# Reshaping a nanobody against a Lachnospiraceae acyltransferase

The binding site on this Lachnospiraceae acyl-ACP--UDP-N-acetylglucosamine O-acyltransferase posed a mixed chemical problem. A nanobody had to cover a patch of small residues that offered little to grip, while accommodating long, charged side chains nearby.

Target sequence: MKEYEVIQEITNACGGSNVPQTTITEMELEDIEAYVKSKHPKDFDRAVREEMEDGGVKYTLALGAVTYKYVFNEI

Starting nanobody, numbered sequentially along the chain: QVQLVQSGGGLVQAGGSLRLSCAASVRPGVTPPMGWYRQAPGKQRELVADISDRGSPIYADSGKGRFTISRDNAKNTVYLQMNRLKPEDTAVYYCHAAPPTFDDPDAWGQGTQVTVSS

Predicted starting complex, target first:
């Protein structure tokens, strides 16, 4: 188990608002990929993973008009 | 930044066909997932079809075997072939490109009107 700062940004172009909904939480996780997959079990194969130079991990999951973006920073 | 330029659309009689095109202005080597959405008056924008960077399509039920999405990655262009059009297909059709990377925004085309007369 490691402690992460988890940033989630949700953009929904079909919902009318152009302001992304952003949450920042701290959580203990054993496996960040498993966490993202648990949130998107049907669509995880569409996720794009990126490693940042500072060690953070990003996921982008475009599900039609709704895009989920995740940033995982170990704390 | 991705810009999307749509072409095609217009007025067609029921039973007819239209082909929509959407050219993406992207950096060389970038292949964003792309799709087509539509919005009829008084309704929410809805998915019509989406195609992954690897060419794997997803179709909404609304086009039920009548619509085909394809892409030409050399041109970064996606196409929507719409056959056996019905009046209920009347809507503004929007091309969409997902962010190619986390830091890139998604993009929408300008919209093109499709009108199917009975």

Initially, the binder's framework residues Y37, R45 and W108 covered the target patch of A13, C14, G64 and A65. In CDR2, D50 formed a salt bridge with target R46. In CDR3, F102 lay against the target's strands and D103 paired with target K58.

All structures and outcomes were computed, with a predicted interface score, rather than an experiment, judging each trial against the working design, the best so far.

## Trial 1: D106L

D106L was inferior to the starting design by the score. The aspartate had no stable target contact, and the leucine variant could not be placed confidently, so the contacts did not explain the loss.

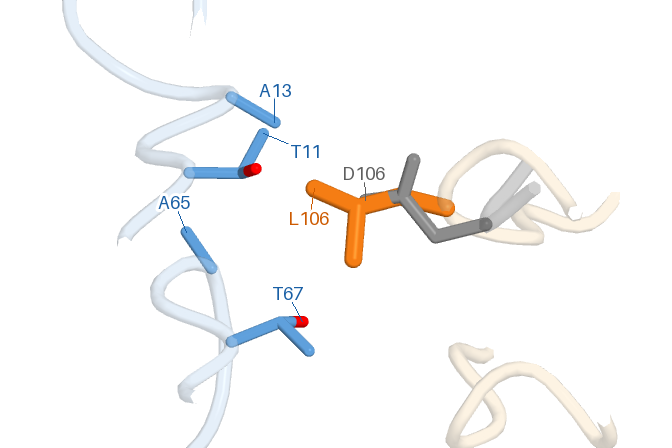
D106L near target T11, A13, A65 and T67, with the old side chain gray, the new one orange and target residues blue. The close-ups each come from a single predicted structure, whose polar contacts are dashed; a bond that most other predictions lack is treated as absent in the text.

## Trial 2: D50Y/I58K/P99N/D104R

By the score, D50Y/I58K/P99N/D104R was inferior, and it gave no reliable pose. It removed the acid paired with target R46 and replaced I58, which rested against that arginine, with a positive residue. Charge repulsion may have contributed.

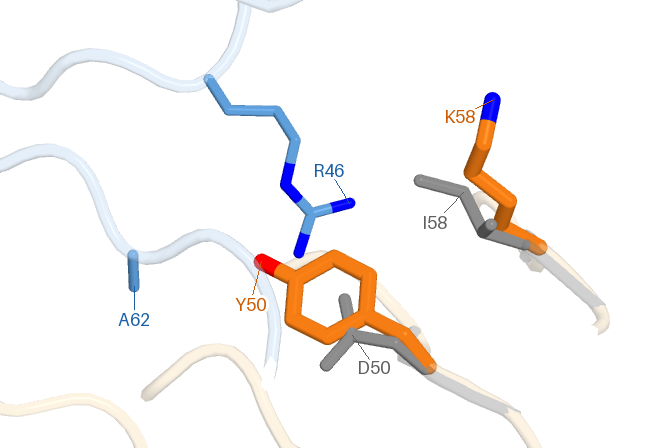
D50Y and I58K laid onto the earlier pose, with target R46 and A62.

## Trial 3: H96T/P99V/T101D/D103N

H96T/P99V/T101D/D103N also scored as inferior, leaving the binding mode uncertain. D103N removed the charge paired with target K58, while T101D put an acid where threonine had grazed target E50. Either could have been unfavorable.

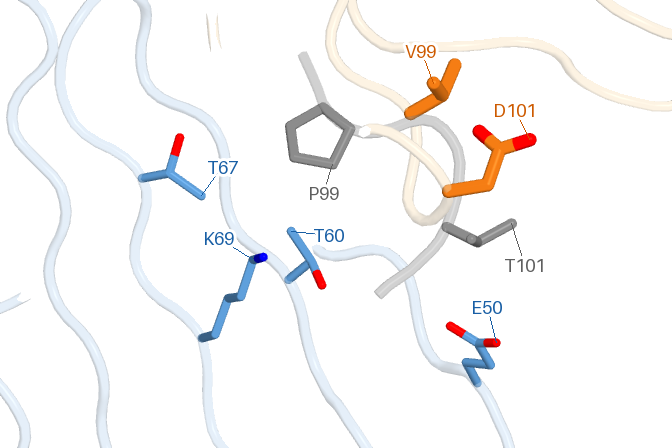
P99V and T101D with target E50, T60, T67 and K69.

## Trial 4: T101Y/D106L

The pair T101Y/D106L proved inferior by the score. Binder T101 had only brushed target E50 and T60, and D106 had no regular partner. Without a dependable model of the larger side chains, the cause stayed unclear.

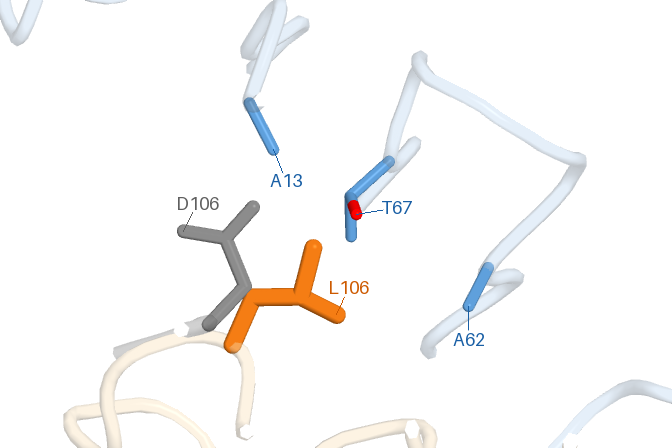
D106L with target A13, A62 and T67.

## Trial 5: I58L/D103L

The score rated I58L/D103L inferior, and no convincing complex emerged. Leucine at 58 altered the branching of a side chain touching target R46, while leucine at 103 could not keep the salt bridge to target K58.

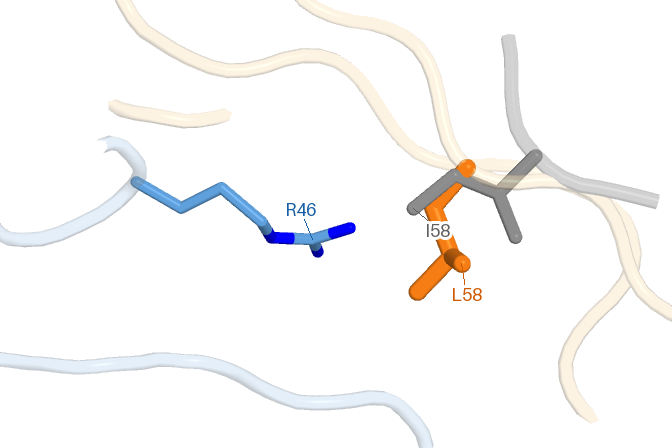
I58L with target R46.

## Trial 6: D50S/H96Y/F102D/D104N

D50S/H96Y/F102D/D104N was inferior by the score and lacked a trustworthy pose. It gave up both the salt bridge to target R46 and the ring lying against target K58, K69 and V71. Aspartate could complement the lysines' charge, but probably could not cover their hydrocarbon stems as phenylalanine could.

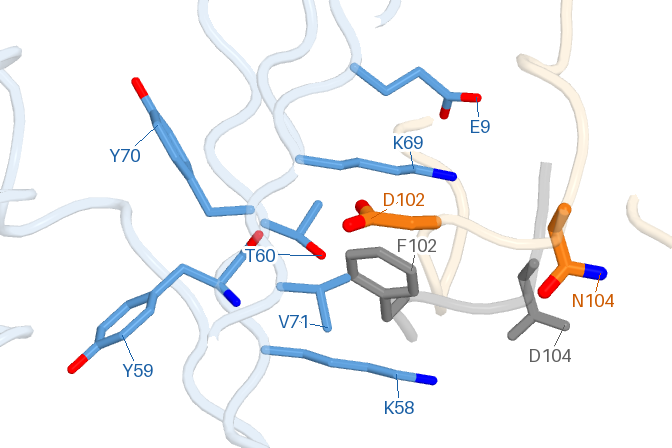
F102D and D104N overlaid on the earlier pose, with target residues including K58, K69 and V71.

## Trial 7: S52N/I58L/P99M/F102H

S52N/I58L/P99M/F102H came out inferior by the score, so the starting sequence remained the working design. The changes altered residues beside target R46 and made the ring at 102 smaller and more polar. Poorer packing was plausible, though the variant's placement was unresolved.

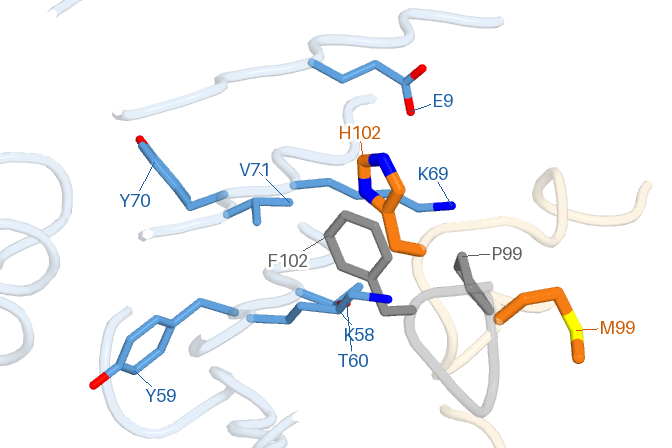
F102H and P99M laid onto the earlier pose, with target residues including K58, T60, K69 and V71.

## Trial 8: D53N/A98G/P100V/D106L

D53N/A98G/P100V/D106L was superior by the score and became the working design. Unlike the aspartate, L106 settled against target A13 and A65, whose methyl groups suit a nonpolar partner. Binder V100 grazed target V48, G98 lightly met target A62 and G64, and N53 had no lasting contact.

Elsewhere, binder H96 gained contact with target G64. The binder lost Y37's hydrogen bond to that glycine, R45's contact with target C14 and D103's salt bridge to target K58. Since D106L alone had been inferior, the accompanying changes may have let the loop position the leucine, but none could be credited individually.

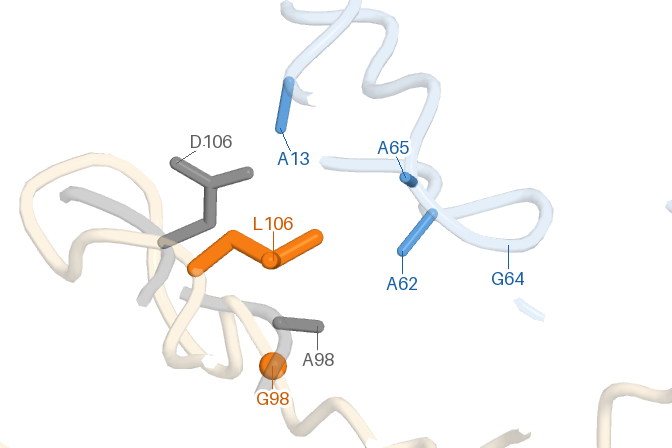
D106L and A98G with target A13, A62, G64 and A65.

## Trial 9: R54S/G98A/F102Y/L106D

Against the new working design, R54S/G98A/F102Y/L106D was far inferior by the score, with no credible pose. Restoring aspartate at 106 put a charge where leucine had covered target A13 and A65. That was a plausible cost, although the other changes could have shared the blame.

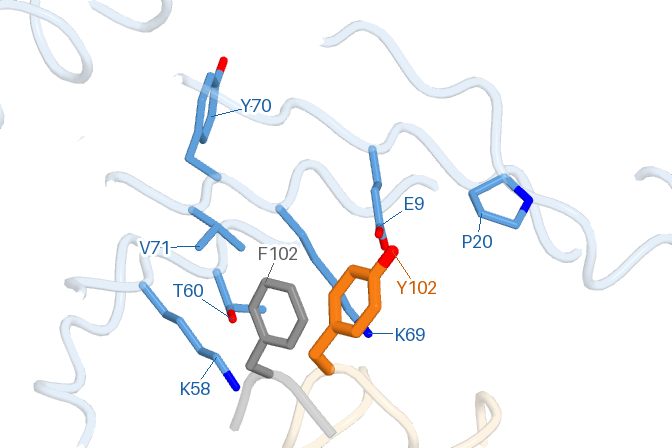
F102Y overlaid on the earlier pose, with target residues including E9, K58, K69 and V71.

## Trial 10: P105K

P105K was far superior by the score and was carried forward. Neither proline nor lysine touched the target consistently, but the neighboring binder residue D104 gained a backbone hydrogen bond to target K69. Removing proline's ring may have freed the loop to make that bond, or lysine may have offset the loop's negative charge.

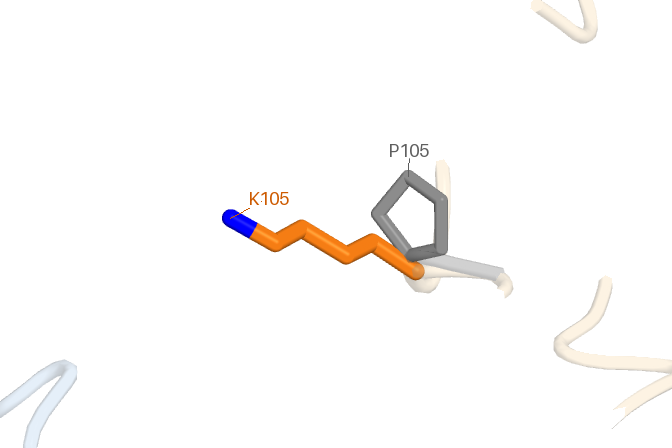
P105K, with no target residue close enough to be drawn.

## Trial 11: R54K/P99Y/D103E/D104R

R54K/P99Y/D103E/D104R scored as far inferior and could not be positioned reliably. Binder R54 had hydrogen-bonded to the backbone of target D45, and P99 had rested on target T67. A bulky tyrosine may have crowded that spot, while arginine at 104 may have repelled target K69.

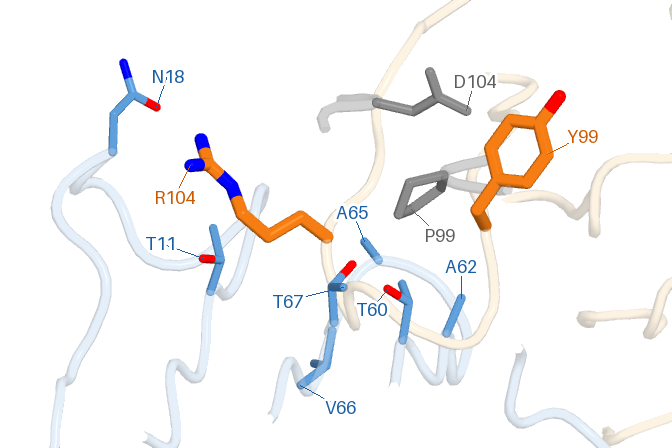
P99Y and D104R laid onto the earlier pose, with target residues including T60, A62 and T67.

## Trial 12: T101Y/F102Y

Superior by the score, T101Y/F102Y entered the working design. Where threonine had leaned on target E50, Y101 also reached target V48, suggesting a benefit from its broad ring. Y102 kept phenylalanine's backbone hydrogen bonds to target E50, T60 and K69 and its packing against target K58, K69 and V71. Binder I58 loosened from target R46. The trial did not separate the two tyrosines' contributions.

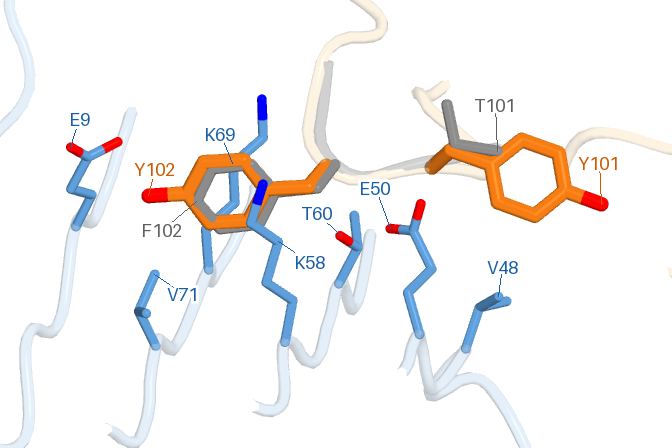
F102Y and T101Y with target residues including V48, E50, K58, K69 and V71.

## Trial 13: D50S/Y102F

The score placed D50S/Y102F as far inferior, and its pose was uncertain. Serine could not reproduce D50's salt bridge to target R46. Because phenylalanine at 102 had earlier made the same contacts as tyrosine, the missing charge was the likelier cause, though this was not isolated.

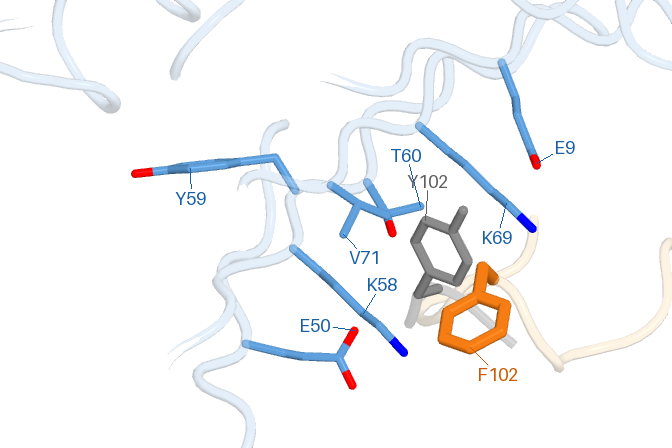
Y102F overlaid on the earlier pose, with target residues including E50, K58, K69 and V71.

## Trial 14: I58L/G98L/P99T/Y101W

I58L/G98L/P99T/Y101W was far inferior by the score, with no well-defined complex. Binder G98 had sat near target A62, P99 against target T60, A62 and T67, and Y101 over target V48 and E50. Adding bulk while removing proline may have disrupted this close fit.

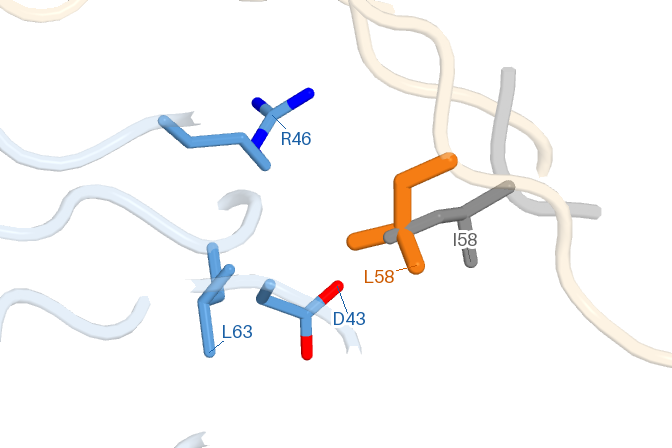
I58L with target D43, R46 and L63.

## Trial 15: I58V/V100Y/Y102F/D104Q

With I58V/V100Y/Y102F/D104Q, the design was far inferior by the score. Binder V100 had by now nestled against target V48, where tyrosine may have been too large, and D104Q removed a negative charge near target K69. No secure pose was available to check either idea.

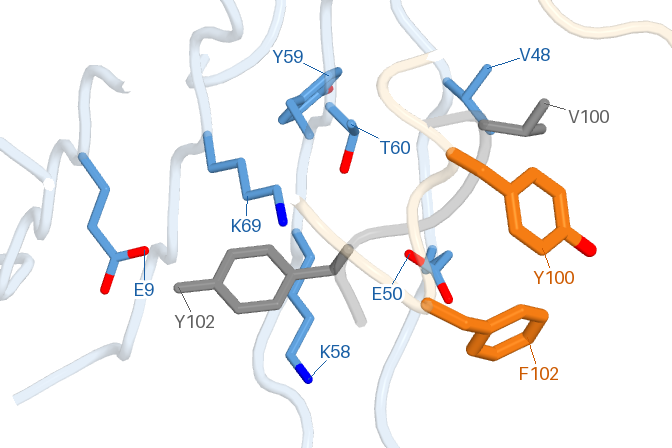
Y102F and V100Y laid onto the earlier pose, with target residues including V48, E50, K58 and K69.

## Trial 16: P99T/Y101S

P99T/Y101S proved far inferior by the score, and its placement was doubtful. Small polar residues replaced the proline against target T60, A62 and T67 and the ring over target V48 and E50, probably sacrificing packing along the strands.

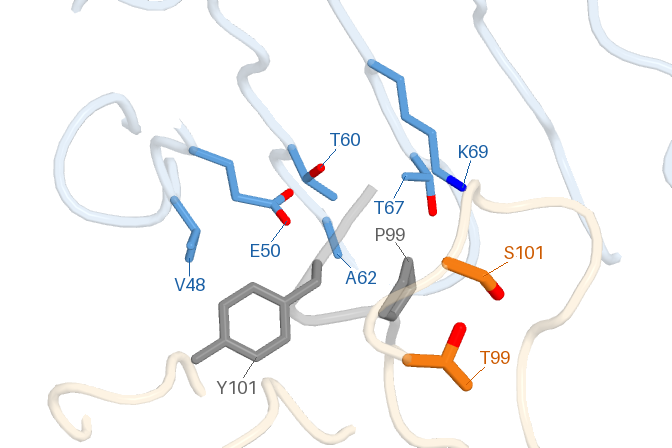
P99T and Y101S overlaid on the earlier pose, with target residues including V48, E50, A62 and T67.

## Trial 17: R54L/D104N

By the score, R54L/D104N was far inferior, yielding no dependable pose. Binder R54 had only skimmed target D45, and asparagine could in principle have kept D104's backbone bond to target K69. The contacts explained little, although both changes removed a charge near an opposite one.

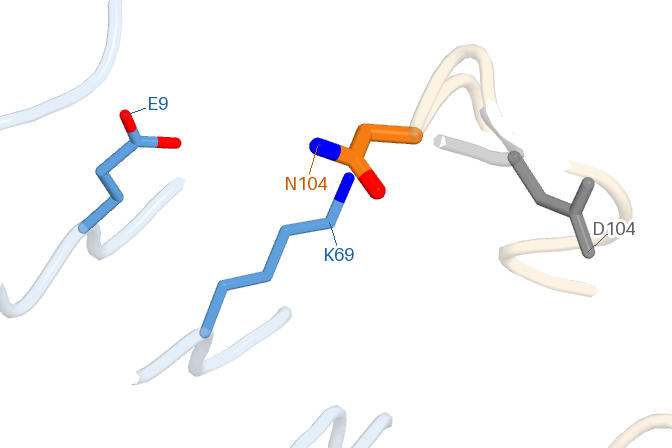
D104N laid onto the earlier pose, with target E9 and K69.

## Trial 18: Y101A

Y101A alone was far inferior by the score and left the complex unresolved. Trimming tyrosine to a methyl group isolated this side chain's importance, which most likely came from covering target V48 and E50.

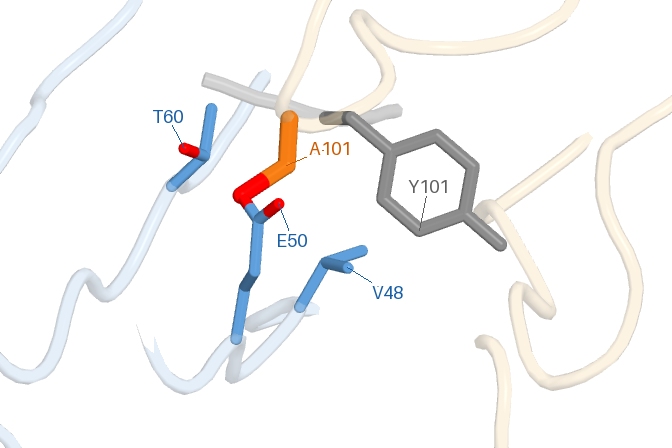
Y101A with target V48, E50 and T60.

## Trial 19: D103N

D103N was about level with the working design by the score and was not kept. Binder D103 had retained only a glancing contact with target K58, and asparagine made no steady one. The charge appeared dispensable now that its salt bridge was gone.

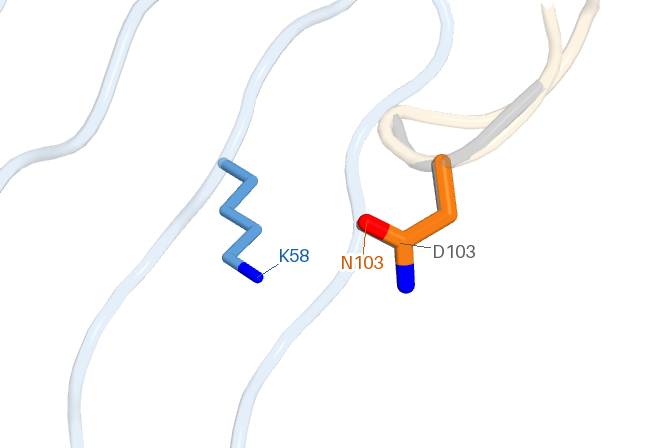
D103N with target K58.

## The final design: D53N/A98G/P100V/T101Y/F102Y/P105K/D106L

The best design emerged from trial 12. It was far superior to the start by the score, and its interface was predicted with confidence.

Final sequence: QVQLVQSGGGLVQAGGSLRLSCAASVRPGVTPPMGWYRQAPGKQRELVADISNRGSPIYADSGKGRFTISRDNAKNTVYLQMNRLKPEDTAVYYCHAGPVYYDDKLAWGQGTQVTVSS

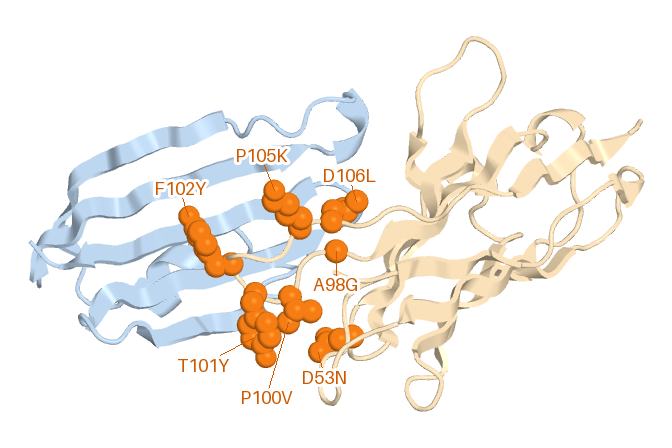
The whole final complex, with the target pale blue, the binder pale orange and side chains that differ from the start as orange spheres.

## What this target wants from a binder

The predictions favored a CDR3 fitted closely to the target's strands: compact P99 against target T60, A62 and T67, nonpolar V100 against target V48, and tyrosine at 101 across target V48 and E50. An aromatic residue at 102 covered target K58, K69 and V71, supported by backbone hydrogen bonds at binder positions 102 and 104. Lysine was strongly preferred to proline at 105, despite having no steady contact.

Around this loop, the models favored an acid at binder position 50 for target R46, with binder Y37, L106 and W108 covering the small-residue patch. Leucine at 106 featured in a gain only alongside the other changes of trial 8.

The clearest thing to avoid was shrinking Y101. Variants that replaced binder D50, P99 or D104, or put histidine or aspartate at 102, were also predicted to be inferior, though always in combination with other changes.